Student: The target is the HTH-type transcriptional activator hxlR from Bacteroidales: MNSLQLQENLKKYTRIEDCPIRNVLSRFSSKWAMLILCVLSENEATRFNTIGKAIPDISPKVLTETLKNLETDGLVRRKLYAEIPPRVEYSLTELGQSLIPILNNLISWAMDNSAYISKRKKKKSDIH

The starting binder is a nanobody: EVQLVESGGGLVQAGGSLRLSCVASGIDGNILGMAWYRQPPGNERDWVATIFLQITKYADSVKGRFTVSRDNAKNTLYLQMNSLEPEDTATYYCWDLFRKIWGQGTLVTVSS

The predicted pose of the binder on its target:
């Protein structure tokens, strides 16, 4: 492989959609993903039912699918403990933990602007 | 079941201070996002303060006078209220933003 061919291969794989910054936003664009990340950021290891009780409006189907997607994307770790009965716990990976300061900044911005945004939509904000 | 119980209300003179507490019982894990609201007599509930993760926000009417905080070891939310005014007279409620539950309230009366 010559130097020109290597540069073309690297250019092929360094596309905008592979940018970690853009991909971070796409990984938690749903409200359910953001809420789950918040729950896991405040607890070291959390069971499925505990997450569901913290977000009472999430359905078990949506919770299952969202946790699976976050695990596949490397933000959440699922651990099975071979006990009787079996115990399953969820936690943030190192990558997931590193996302939390960014999420906090976005939440703070949302809180600062919620009255303005609610006024334009003429409906109540979920956060005050 | 999860319950929020406020305490620390009472009668206080203008210029005085009170600390309200909101104890969360029956929760599995830490309190995540919590807020204080107040309902003056004959009026609607008004937002006072929010603590969400590491973020605190305040209504303009209480900025610099009130401080919201939490103690995760005790699952307790606090509202430190300083330089109280008669307009602060209300029933104060805590609200869990994630679990969407209200406390039962604690009455604060500020006399002139």
């Amino acid at each position: 492989m010559n130097s020109l061919q290597l540069q073309e291969n690297l250019k092929k794989y360094t596309r905008i959609e592979d940018c970690p910054i853009r991909n971070v936003l796409s990984r938690f664009s749903s409200k359910w993903a953001m809420l789950i990340l918040c729950v896991l950021s405040e607890n070291e290891a959390t069971r499925f039912n505990t997450i569901g009780k913290a977000i009472p409006d999430i359905s078990p189907k949506v919770l299952t699918e969202t946790l699976k997607n976050l695990e596949t994307d490397g933000l959440v770790r699922r651990k099975l403990y071979a006990e009787i009965p079996p115990r399953v716990e969820y936690s943030l990976t190192e990558l997931g933990q590193s996302l939390i300061p960014i999420l906090n900044n976005l939440i703070s911005w949302a809180m600062d602007n919620s009255a303005y945004i609610s006024k334009r939509k003429k409906k109540k904000s979920d956060i005050h | 079941e999860v319950q929020l119980v406020e305490s620390g209300g009472g009668l206080v003179q203008a210029g005085g201070s009170l600390r309200l507490s909101c104890v969360a019982s029956g929760i599995d894990g830490n309190i995540l996002g919590m807020a204080w609201y107040r309902q003056p007599p004959g009026n609607e509930r008004d937002w006072v303060a929010t603590i969400f993760l590491q973020i605190t926000k305040y209504a303009d009417s209480v900025k610099g006078r009130f401080t919201v905080s939490r103690d995760n070891a005790k699952n307790t939310l606090y509202l430190q209220m300083n330089s109280l005014e008669p307009e602060d007279t209300a029933t104060y409620y805590c609200w869990d933003l994630f679990r969407k539950i209200w406390g039962q309230g604690t009455l604060v009366t500020v006399s002139s």

With residues numbered sequentially along each chain, not by an antibody scheme, how does it sit?

Tutor: All the structures and outcomes here are computed, not measured, and real binding may differ. In the binder's CDR2, Phe52, Leu53 and Ile55 cover a helical surface that includes target Cys38, Ile107 and Met111, while Lys57 pairs with target Asp112. CDR1 lies against target Val39, Glu42, Asn43 and Thr50, and framework Arg70 forms a salt bridge with that glutamate. CDR3 reaches target Leu35, Cys38, Val39, Ala54 and Asp57. This design is our first incumbent, the best so far, on which the next mutant is built.

Student: Would Ile55Gln with Arg99Thr tighten or loosen the grip on the target?

Tutor: Loosen it greatly, the prediction says. Binder Ile55 rests on target Asn104, Ile107, Ser108 and Met111, and binder Arg99 on target Ala54. The mutant cannot be placed reliably. Polar glutamine may suit that partly greasy patch poorly, but either substitution could be responsible.

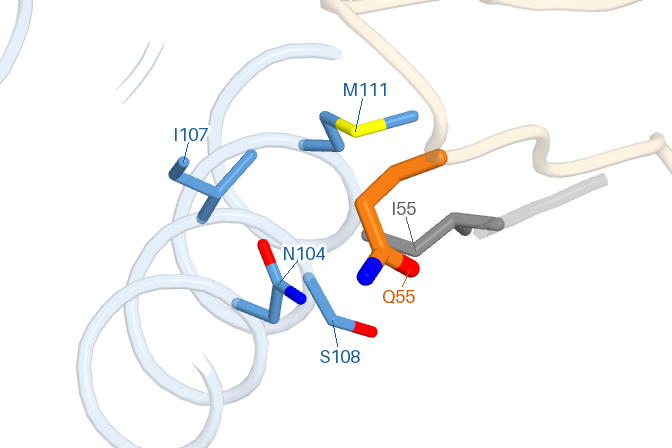
Ile55Gln near target Asn104, Ile107, Ser108 and Met111, with the old side chain gray, the new one orange and target residues blue. In every panel, a dashed line is a polar contact in that particular model; some don't hold up in repeat predictions, and the text doesn't count them.

Student: True or false: compared with the incumbent, Arg99His with Lys100Glu changes binding very little.

Tutor: False; predicted binding deteriorates. In CDR3, Arg99 touches target Ala54 and Lys100 forms a salt bridge with target Asp57. Glutamate would plausibly repel that aspartate, though the mutant has no dependable pose and the histidine may also matter.

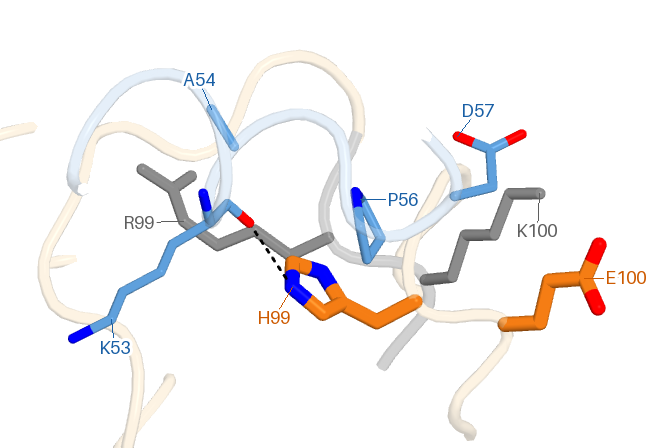
Arg99His and Lys100Glu beside target Lys53, Ala54, Pro56 and Asp57.

Student: Is Lys57Ile an upgrade for binding?

Tutor: No, it's a large predicted downgrade. Binder Lys57 lies along target Ser108 and Met111, hydrogen-bonds to the serine and pairs with target Asp112. Isoleucine offers neither a charge nor a side-chain hydrogen bond, which may be why no convincing complex emerges.

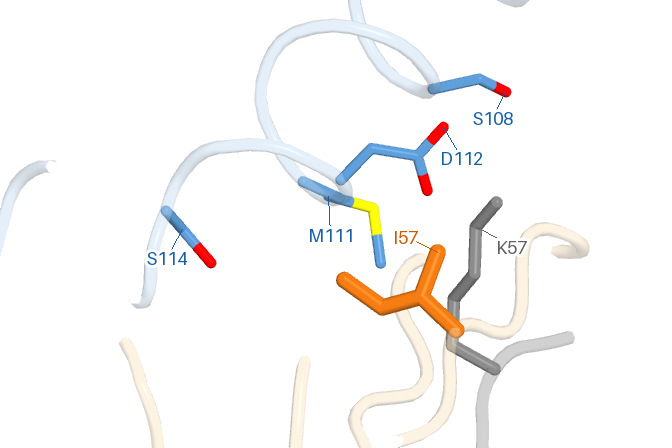
Lys57Ile with target Ser108, Met111, Asp112 and Ser114.

Student: How would you tag Leu32Arg plus Leu53Tyr: better, worse or tie?

Tutor: A computed tie, so the incumbent stays. Binder Leu32 touches target Val39 and Glu42, whereas arginine touches target Ala54 and forms a salt bridge with Glu42. Binder Leu53 meets target Cys38 and Glu42, whereas tyrosine covers target Leu35, Cys38 and Val39 and hydrogen-bonds to the Ala54 backbone. The pose shifts: binder Gln54 gains a hydrogen bond to target Ser41, and binder Phe98 trades target Leu35 for Pro56. New contacts need not add up to a gain.

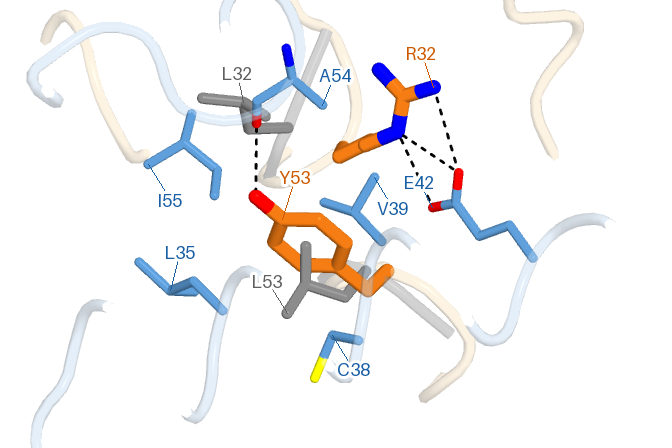
Leu53Tyr and Leu32Arg near target Leu35, Cys38, Val39, Glu42 and Ala54, with the old binder laid onto the new pose.

Student: Should Asp28Thr with Ile55Tyr be considered a gain-of-binding mutant?

Tutor: No, it is expected to lose binding badly. Binder Asp28 hydrogen-bonds to target Thr50, and binder Ile55 fits against the target helix carrying Ile107. Tyrosine might be too bulky there, but the mutant's placement is uncertain and the substitutions cannot be separated.

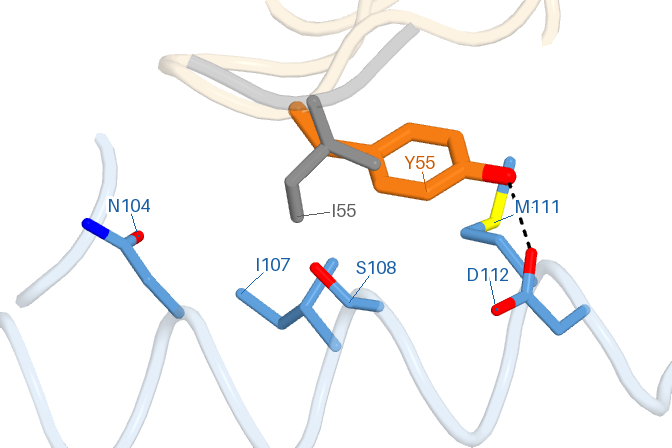
Ile55Tyr against target Asn104, Ile107, Ser108, Met111 and Asp112.

Student: Would Gly29Ile with Phe52Leu tighten or loosen the grip?

Tutor: Loosen it, by the prediction. Binder Gly29 only grazes target Asn43, while binder Phe52 lies on target Cys38, Ile107 and Met111. Leucine may fill that space less well, or replacing flexible glycine may strain CDR1. There is no trustworthy pose to decide between these ideas.

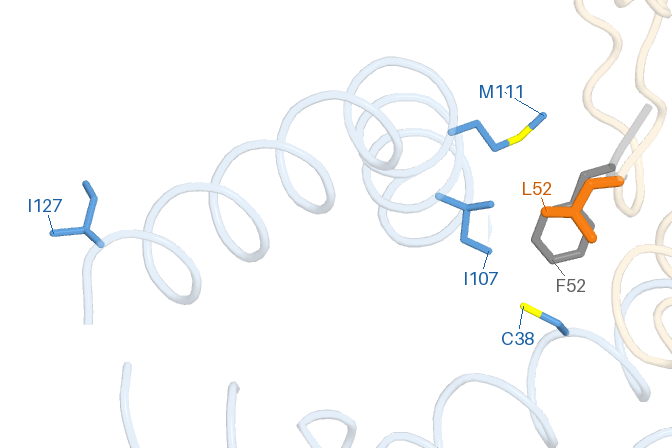
Phe52Leu near target Cys38, Ile107, Met111 and Ile127.

Student: True or false: Phe52Ser with Leu97Met changes binding very little.

Tutor: False; modelled binding deteriorates, and the mutant finds no clear seat. Binder Leu97, in CDR3, has no consistent target contact, so suspicion falls on losing the Phe52 ring from its hydrophobic patch. An indirect effect of the methionine remains possible.

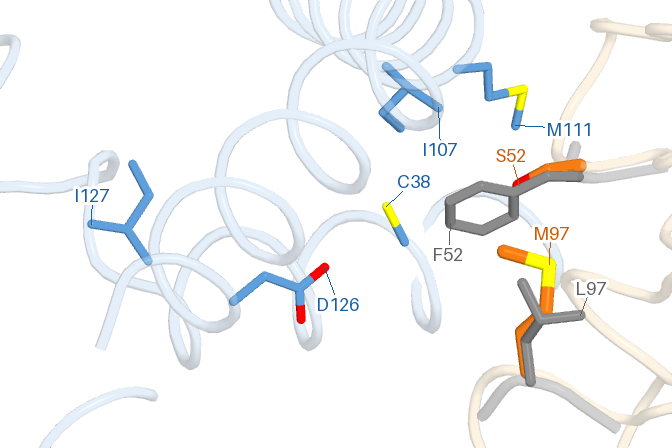
Phe52Ser and Leu97Met with target Cys38, Ile107, Met111, Asp126 and Ile127.

Student: Is Asn30Ile an upgrade over the incumbent?

Tutor: Yes, it's a predicted upgrade, and it becomes the incumbent. In CDR1, Asn30 hydrogen-bonds to the backbone of target Glu42 and, through its own backbone, to target Asn43. Isoleucine instead nestles against target Glu42 and Thr50. Even polar residues have carbon surfaces, and covering them may be worth more here than hydrogen bonds that water can also supply.

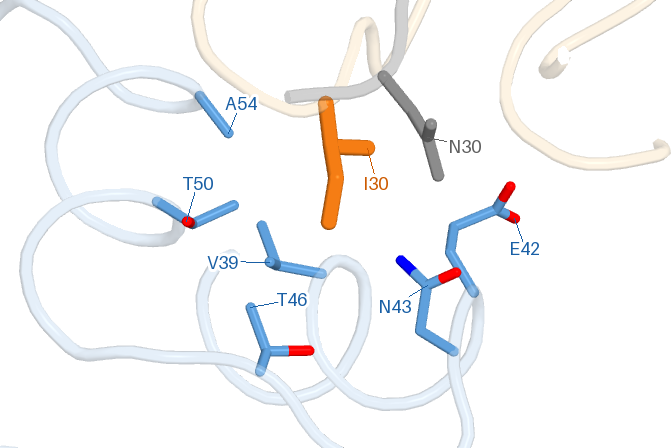
Asn30Ile near target Glu42, Asn43 and Thr50, with the old binder laid onto the new pose.

Student: Better, worse or tie for Ile30Asn with Lys57Asn?

Tutor: Far worse in the prediction, with no reliable pose. Reverting binder position 30 removes the isoleucine from target Glu42 and Thr50, but that alone would merely restore the starting design. The further damage points to binder position 57, where short, neutral asparagine cannot replace lysine's salt bridge with target Asp112.

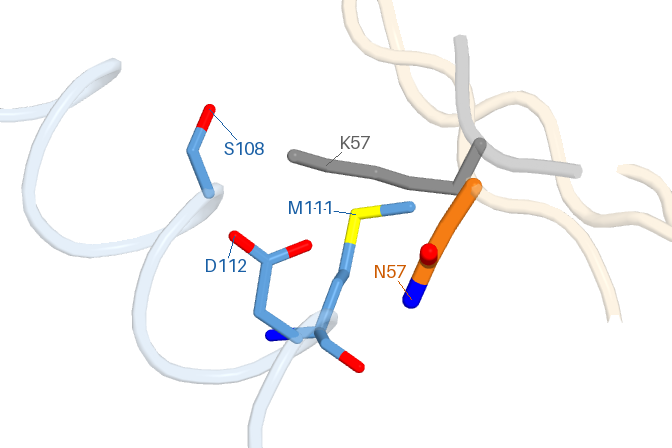
Lys57Asn beside target Ser108, Met111 and Asp112.

Student: Does Asp28Glu count as a gain-of-binding mutant?

Tutor: No, its expected effect is neutral, so aspartate stays. In this incumbent, binder Asp28 leans on target Lys53 and forms a salt bridge with it. Glutamate does the same, suggesting that the flexible lysine accommodates either length of acid.

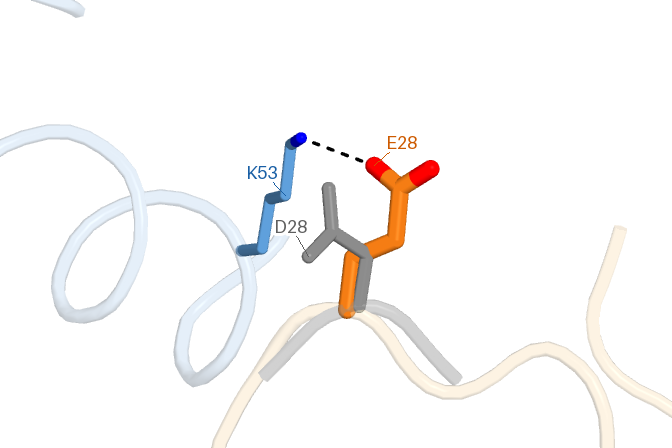
Asp28Glu next to target Lys53.

Student: Would Leu32Phe tighten or loosen the grip?

Tutor: Loosen it, as modelled. Binder Leu32 sits on target Cys38 and Val39, but phenylalanine keeps only Val39. Binder Ile30 and Asn72 also lose touch with target Glu42, and binder Lys57 loses its packing against target Asp112. The larger ring may nudge its neighbours out of place.

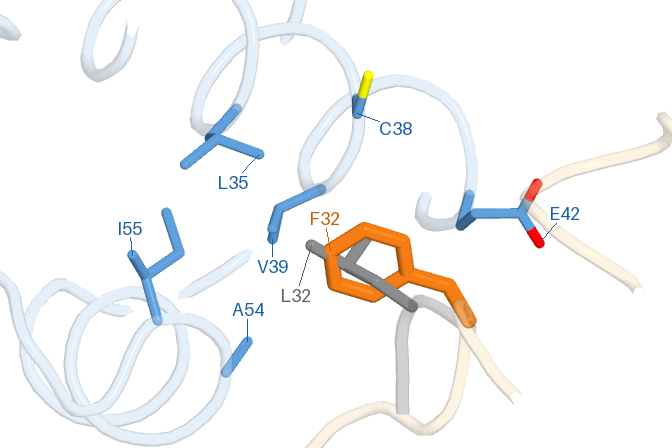
Leu32Phe among target Leu35, Cys38, Val39 and Glu42.

Student: True or false: Leu53Ser changes binding very little.

Tutor: False; predicted binding improves, and Ser53 joins Ile30 in the incumbent. Leucine presses against target Cys38 and Glu42, while serine keeps the Cys38 contact and hydrogen-bonds to Glu42. Binder Gln54 gains hydrogen bonds to target Ser41 and Asn104, and binder Phe98 reaches target Pro56, although binder Phe52 leaves target Cys38. A smaller, polar side chain may let CDR2 settle more comfortably.

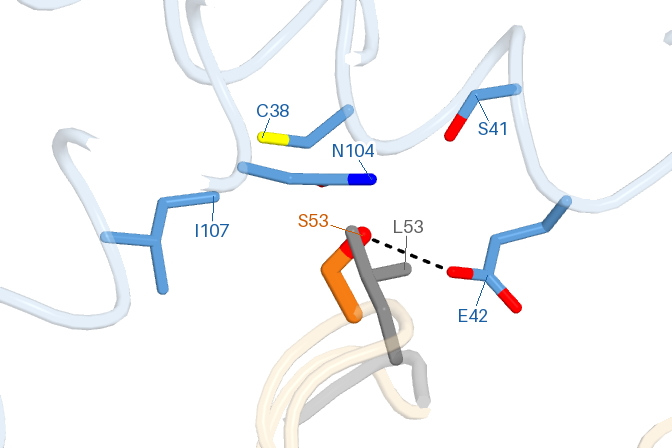
Leu53Ser with target Cys38, Ser41, Glu42, Asn104 and Ile107.

Student: Is Ile55Val with Phe98Met an upgrade?

Tutor: Yes, a computed upgrade, and both substitutions are carried forward. Binder Val55 keeps isoleucine's contacts with target Asn104, Ile107, Ser108 and Met111. In CDR3, Phe98 touches target Leu35 and Pro56, whereas methionine touches Pro56 and the target's own Ile55. Binder Phe52 loses target Met111. Flexible methionine may fit that target loop better, but neither substitution can be credited alone.

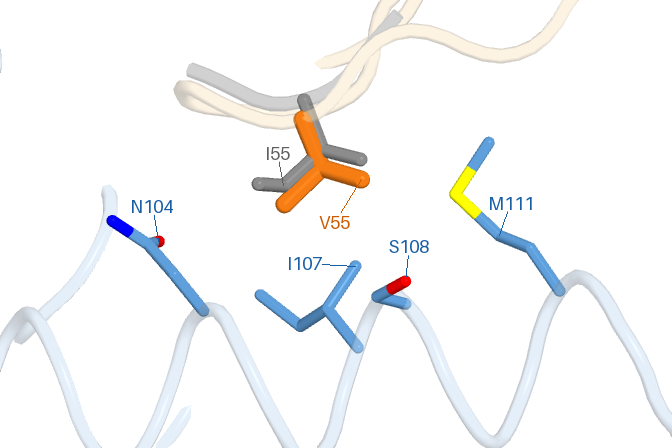
Ile55Val against target Asn104, Ile107, Ser108 and Met111.

Student: Which tag fits Ile30Val: better, worse or tie?

Tutor: Tie, by the prediction, so Ile30 remains. Isoleucine contacts target Glu42 and Thr50, and valine contacts target Val39, Glu42 and Ala54. Either branched hydrophobic side chain seems to find enough surface to cover.

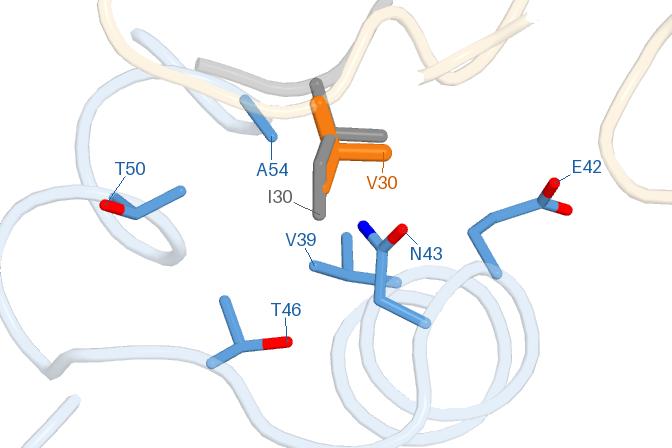
Ile30Val near target Val39, Glu42, Thr50 and Ala54.

Student: Should Ser53Thr be considered a gain-of-binding mutant?

Tutor: No, modelled binding is about level, and serine stays. Threonine still touches target Cys38, but hydrogen-bonds to target Asn104 instead of Glu42. Binder Gln54 loses its bonds to target Ser41 and Asn104, and binder Met98 leaves target Pro56. Since this costs so little, serine's advantage over leucine may owe more to size and polarity than to any particular hydrogen bond.

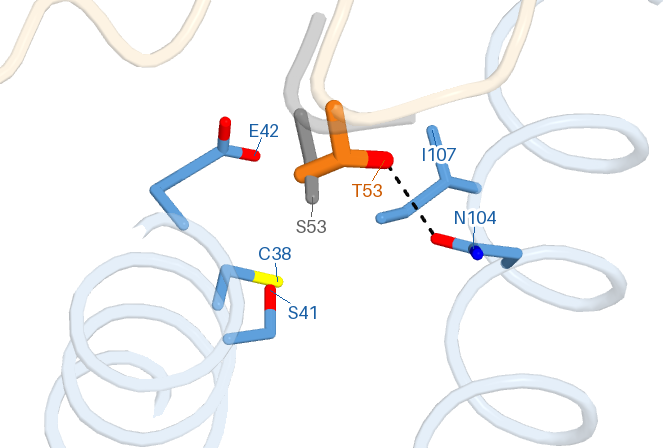
Ser53Thr with target Cys38, Ser41, Glu42, Asn104 and Ile107.

Student: Would Phe52Arg tighten or loosen the grip?

Tutor: It is predicted to loosen it sharply, so the incumbent holds. Binder Phe52 rests on target Ile107, while arginine only brushes target Leu35, Ile107 and Met111. Binder Ile30 picks up target Asn43, but binder Gln54 loses its bond to target Ser41. A charged group is probably a poor replacement for a ring on this greasy surface.

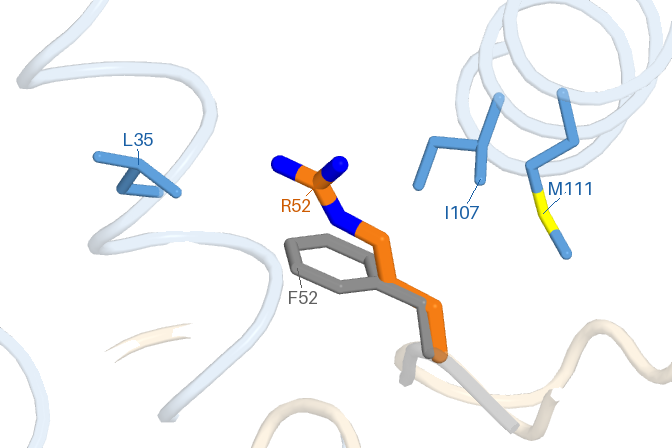
Phe52Arg near target Leu35, Ile107 and Met111.

Student: Which design comes out best overall?

Tutor: The one carrying Asn30Ile, Leu53Ser, Ile55Val and Phe98Met. Its predicted binding is far better than the starting design's, with moderate confidence in the modelled interface. Its sequence is: EVQLVESGGGLVQAGGSLRLSCVASGIDGIILGMAWYRQPPGNERDWVATIFSQVTKYADSVKGRFTVSRDNAKNTLYLQMNSLEPEDTATYYCWDLMRKIWGQGTLVTVSS

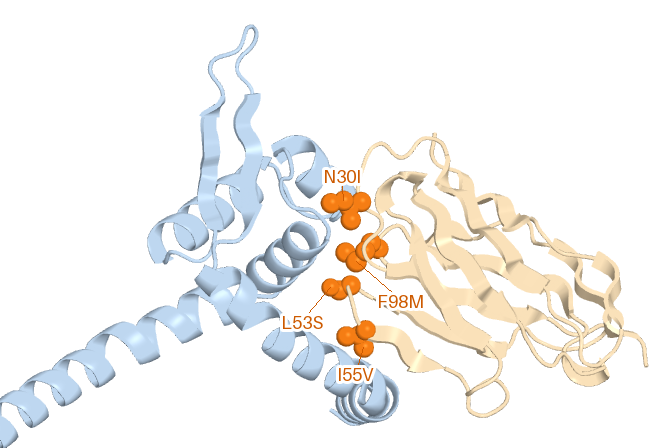
The whole final complex, with the target pale blue, the binder pale orange and side chains that differ from the start as orange spheres.

Student: So what does this target want from a binder?

Tutor: The predictions favor a CDR2 with Lys57 paired to target Asp112, Phe52 on target Ile107, and a compact hydrophobic residue at 55 along the same helix. They prefer a small hydroxyl side chain at binder position 53, beside target Cys38. In CDR1 they favor isoleucine or valine at 30 against target Glu42, leucine over phenylalanine at 32, and either acid at 28 facing target Lys53. In CDR3, Met98 suits the target loop around Pro56, at least alongside binder Val55.

They argue most clearly against removing the binder's charge at 57 or putting arginine at 52. Leucine or serine at 52, glutamine or tyrosine at 55, and glutamate at 100 also look unfavorable, though that evidence comes only from paired substitutions.